# Nanobody edits against an alphaproteobacterial enoyl reductase domain-containing protein

Target sequence: MKGMTVEYLLNRTHKVQPGEDVLFWAASGGVGQLAGQWGRHLGARMIGVTSGPENCAAILKLGYADAIDRKREDVAARVRELTGGKGVSVVYDSVGAASFEASIKSLARYGLFVSFGATTGEAPPVPPSLLQKSGSLYFTRPTLADYVADRADLLASAAAVFDLVARGVLSVNINQRFPLAEVAAAHRALESGQTTGSTVLIP

Starting nanobody sequence: QVQLQESGGGLVQPGGSLRLSCAASGSTFSDYDMGWYRQPPGKQREWVATIMQSGFTIYADSVKGRFAISRDNAKNTVYLQMNDLKPEDTAVYYCNADLGRRSSWGQGTQVTVSS

The site on the target, an enoyl reductase (ER) domain-containing protein from Alphaproteobacteria, combines helices and loops. The nanobody's CDR2 lies against target A76, A77, R80, E101, I104, K105, K133 and S134. Framework W47 rests on target A77, R80, E81 and G85, while binder D33 and K64 form salt bridges with target R109 and D74, respectively.

All structures here are predicted, and every binding outcome is computed from them rather than measured. Numbering is sequential along each chain and follows no antibody scheme. Each mutant is built on and compared with the current lead, initially the starting nanobody.

## 1. D33E/S54Y/F56K/I58L

Taken together, D33E/S54Y/F56K/I58L appears to disfavor binding strongly, and no reliable pose is predicted. In the current lead, D33 pairs with target R109, S54 hydrogen-bonds to target K133 through the backbone, and F56 and I58 flank target K105. A lysine at 56 may be repelled by K105, but the four edits cannot be separated.

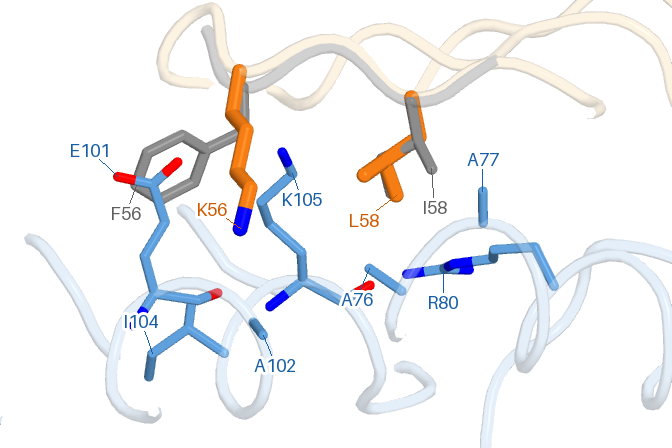
Binder I58L and F56K, laid onto the earlier pose, near target A76, A77, R80, E101, I104 and K105, with old side chains gray, new ones orange and target residues blue. In every panel, a dashed line is a polar contact in that particular model; the text counts only contacts that most of the models share.

## 2. F56W/D98Q

With F56W/D98Q, binding drops, per the model. The larger W56 keeps phenylalanine's contacts with target E101, I104 and K105 and also reaches L130. In CDR3, Q98 packs against target R109, which D98 only grazed. These added contacts do not explain the decline, and the pair is set aside.

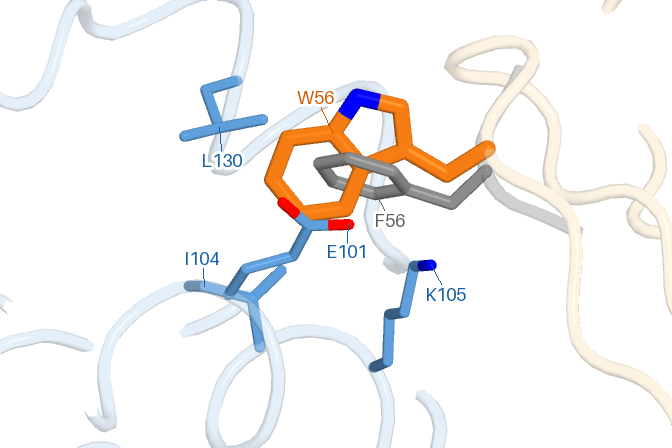
Binder F56W with target E101, I104, K105 and L130.

## 3. Q53E/F56H/Y59S/R101L

Checked in silico, Q53E/F56H/Y59S/R101L looks like a major downgrade, with no dependable pose. In the current lead, Q53 lies against target K133, while Y59 and R101 only brush target A77 and Y110, respectively. Histidine is smaller and more polar than F56 and may cover target I104 less well, though any of the edits could contribute.

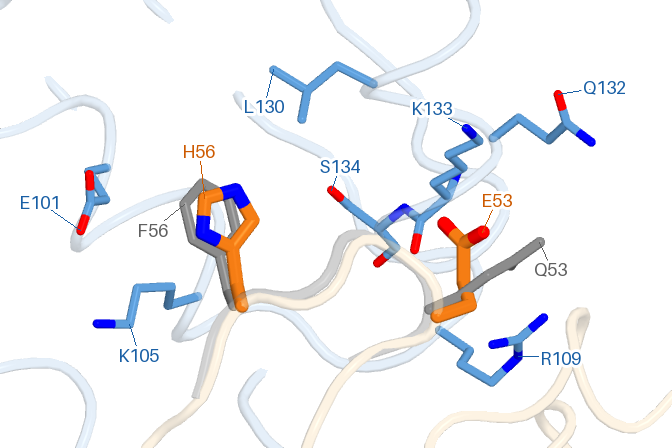
Binder F56H and Q53E, laid onto the earlier pose, near target E101, K105, L130 and K133.

## 4. D98Q

On its own, D98Q is predicted to disfavor binding strongly. Both side chains make only marginal contact with target R109, but binder M52 loses its packing on target K105. Removing an acid near a basic surface may be costly, although the local contacts hardly explain so large a drop. Mutant 2 falls less far, which suggests that W56 is not its liability.

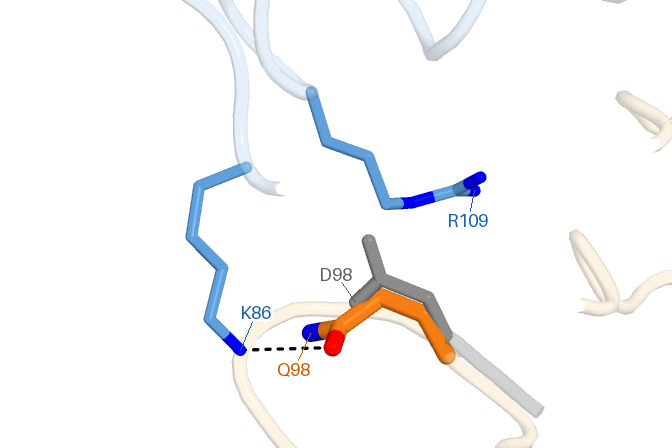
Binder D98Q with target K86 and R109.

## 5. S54N/S103D

With S54N/S103D, modelled binding rises. N54 retains the packing and backbone hydrogen bond with target K133 and adds a hydrogen bond to target S134. In CDR3, S103 had no stable contact, whereas D103 forms a salt bridge with target K86, as the unedited binder D98 now does too.

An amide beside a serine and an acid beside a lysine are both plausible sources of the gain. The two edits are carried forward in the new lead.

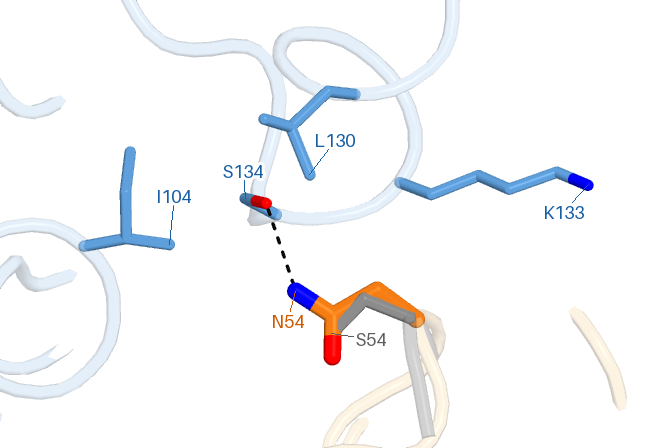
Binder S54N with target I104, L130, K133 and S134.

## 6. D98Q

Checked in silico on this new background, D98Q looks like an upgrade and joins the current lead. Residue 98 gives up its salt bridge with target K86 and only skims target G85 and R109, so its contacts do not explain the gain. With binder D103 available to pair with K86, a second acid may be unnecessary. The contrast with mutant 4 shows how much an edit can depend on its background.

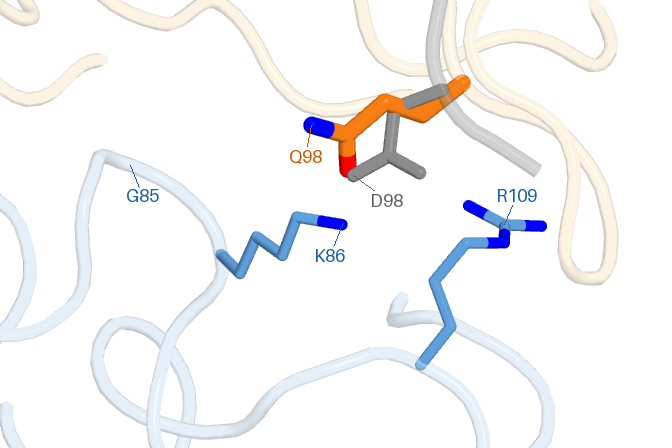
Binder D98Q with target G85, K86 and R109.

## 7. Q53R/F56L/T57I/G100N

As a set, Q53R/F56L/T57I/G100N appears to disfavor binding heavily, leaving the pose uncertain. R53 would bring positive charge toward target K133, and L56 removes the ring that covers target I104 and K105. In the current lead, T57 hydrogen-bonds to K105 through its backbone, and G100 sits at the fringe of target R109 and Y110. No single edit can be blamed.

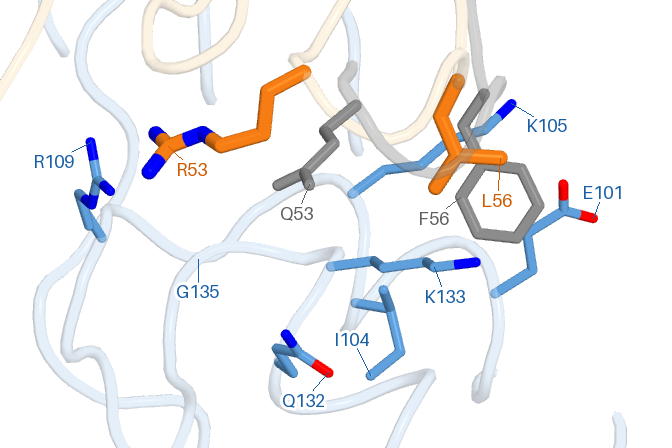
Binder Q53R and F56L with target E101, I104, K105, R109 and K133.

## 8. I58T/L99I

With I58T/L99I, binding falls, per the model. T58 still touches target A76 and A77 but loses isoleucine's packing on R80 and K105. Residue 99 remains marginal to target R109. The likelier cause is therefore the smaller, polar threonine, which no longer reaches the aliphatic stems of R80 and K105.

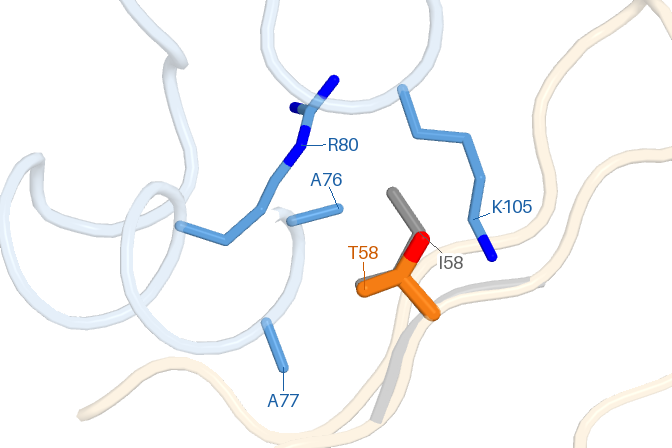
Binder I58T with target A76, A77, R80 and K105.

## 9. D31R/R101S

In silico, D31R/R101S looks like a steep downgrade. Binder R101 packs against target Y110 in the current lead, as arginine often does with aromatic rings, but serine scarcely reaches it. Binder T57 also loses its backbone hydrogen bond to target K105. In CDR1, residue 31 stays peripheral, although reversing its charge near target R109 may add repulsion.

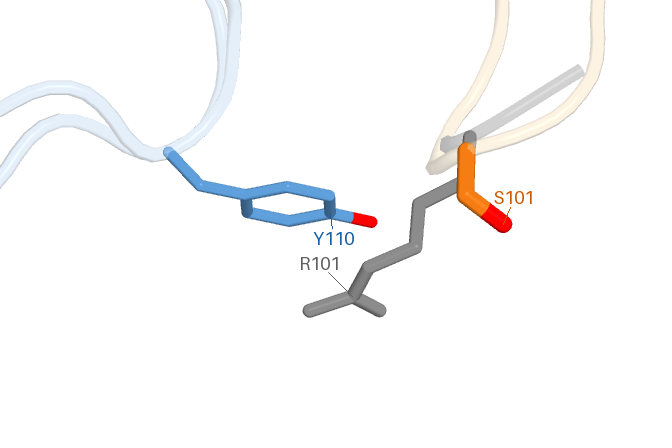
Binder R101S with target Y110.

## 10. D31E/N54Y/G100F/R101F

Taken together, D31E/N54Y/G100F/R101F is predicted to disfavor binding strongly, and no credible pose emerges. D31E conserves charge near target R109. The other edits replace the asparagine bonded to target S134 and put two phenylalanines beside target Y110. The added bulk may be hard to accommodate, but its effect is not isolated.

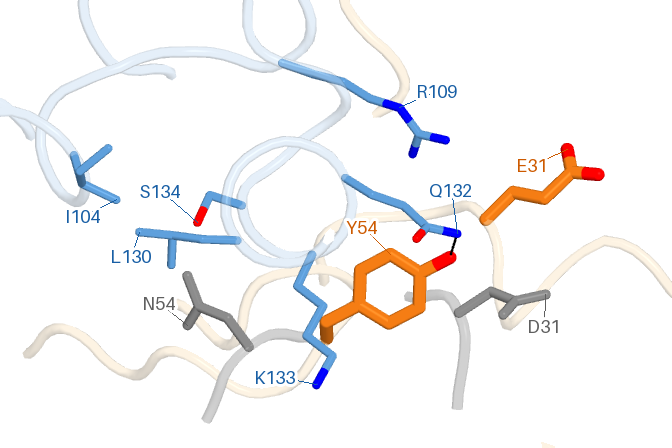
Binder N54Y and D31E with target I104, R109, L130, K133 and S134.

## 11. Q53A

With Q53A, binding holds steady, per the model. Alanine gives up most of glutamine's packing on target K133, so that contact seems to contribute little. The current lead is unchanged.

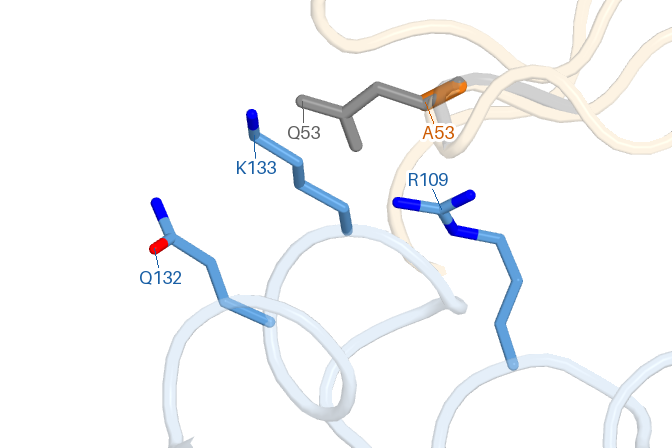
Binder Q53A with target R109, Q132 and K133.

## 12. D31E/Q53A/F56W/Y59I

Checked in silico, D31E/Q53A/F56W/Y59I looks like an upgrade, and all four edits enter the current lead. W56 again extends the packing on target E101, I104 and K105 to L130. E31, A53 and I59 have only slight contact with target R109, K133 and A77, respectively.

Since Q53A alone is neutral, wider hydrophobic coverage by tryptophan is a reasonable explanation. It fits mutants 2 and 4, although F56W is never tested alone.

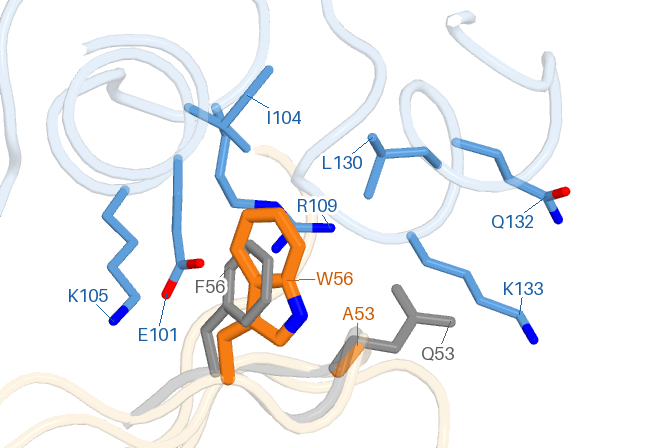
Binder F56W and Q53A with target E101, I104, K105, L130 and K133.

## 13. N54T/L99F/G100Y/R101D

In combination, N54T/L99F/G100Y/R101D appears to disfavor binding severely, with no trustworthy pose. The mutant removes both the amide at target S134 and the arginine on target Y110. It also enlarges two CDR3 residues that lie at the edge of target R109. Any of these changes could be responsible.

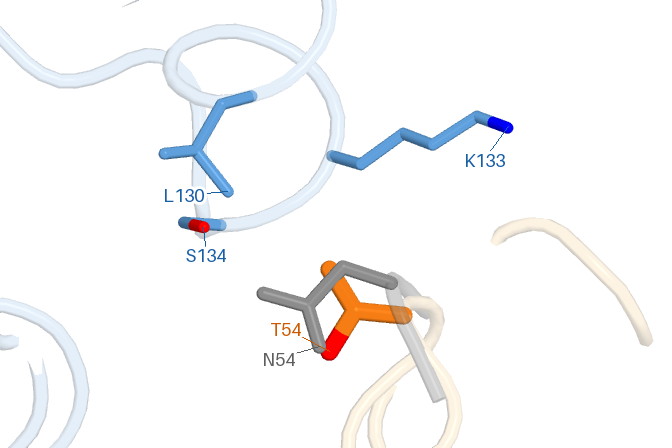
Binder N54T with target L130, K133 and S134.

## 14. T57I/D103Y

With T57I/D103Y, modelled binding drops sharply and the pose becomes unreliable. Tyrosine cannot reproduce the salt bridge from D103 to target K86, which may matter especially now that residue 98 is uncharged. Isoleucine could in principle keep the backbone bond from residue 57 to target K105, but it also appears in mutant 7 and remains suspect.

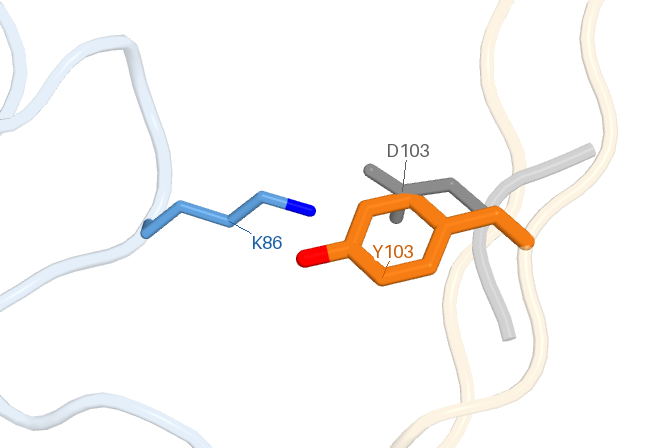
Binder D103Y, laid onto the earlier pose, with target K86.

## 15. E31I/N54Y/I58V/R101I

In silico, E31I/N54Y/I58V/R101I looks like a large downgrade. I31 gains a backbone hydrogen bond to target R109, and V58 keeps isoleucine's packing partners. However, Y54 only packs on target K133, losing the hydrogen bonds to K133 and S134, and I101 loses target Y110. Binder M52 also loses contact with target S134, and W56 with target E101, suggesting a wider disturbance of CDR2.

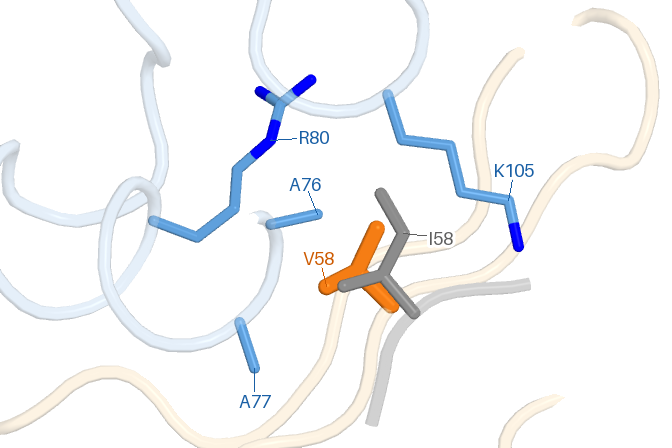
Binder I58V with target A76, A77, R80 and K105.

## Final design and what the target favors

The best design is mutant 12, which carries D31E/Q53A/S54N/F56W/Y59I/D98Q/S103D. Its predicted binding is far better than that of the starting nanobody, and its interface is modelled with confidence.

Final sequence: QVQLQESGGGLVQPGGSLRLSCAASGSTFSEYDMGWYRQPPGKQREWVATIMANGWTIIADSVKGRFAISRDNAKNTVYLQMNDLKPEDTAVYYCNAQLGRRDSWGQGTQVTVSS

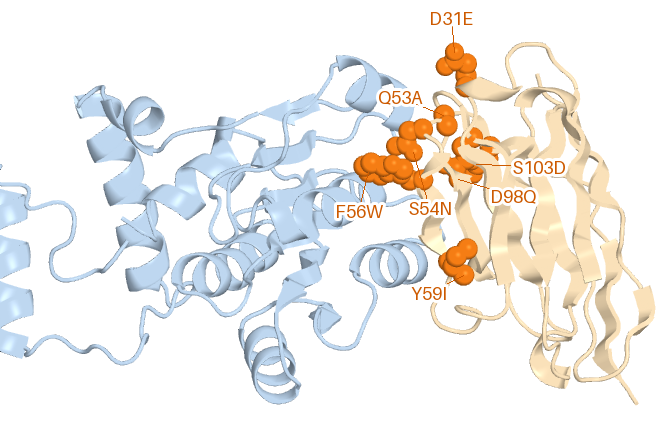
The final complex, with the target pale blue, the binder pale orange and side chains that differ from the start as orange spheres.

The predictions favor an interface centered on CDR2. They prefer a large aromatic at binder position 56 over target E101, I104, K105 and L130, and an aliphatic residue such as I58 spanning target A76, A77, R80 and K105. A compact polar residue suits position 54, where asparagine bonds to target K133 and S134. Binder M52 and T57 add contacts with target K105, while position 53 tolerates alanine.

Around this core, the favored design pairs binder D33, D103 and K64 with target R109, K86 and D74, respectively, and rests R101 on target Y110. Glutamine at 98 is favored only in the N54/D103 background. Framework W47 and Y37 add packing near target G85, while binder D61 sits near the like-charged target E81, an untested possible liability.

The predictions argue against tyrosine at 54, smaller or charged residues at 56, isoleucine at 57, threonine at 58, bulky residues at 100, and loss of R101 or D103. Each caution comes from mutants with several edits, so none is established alone.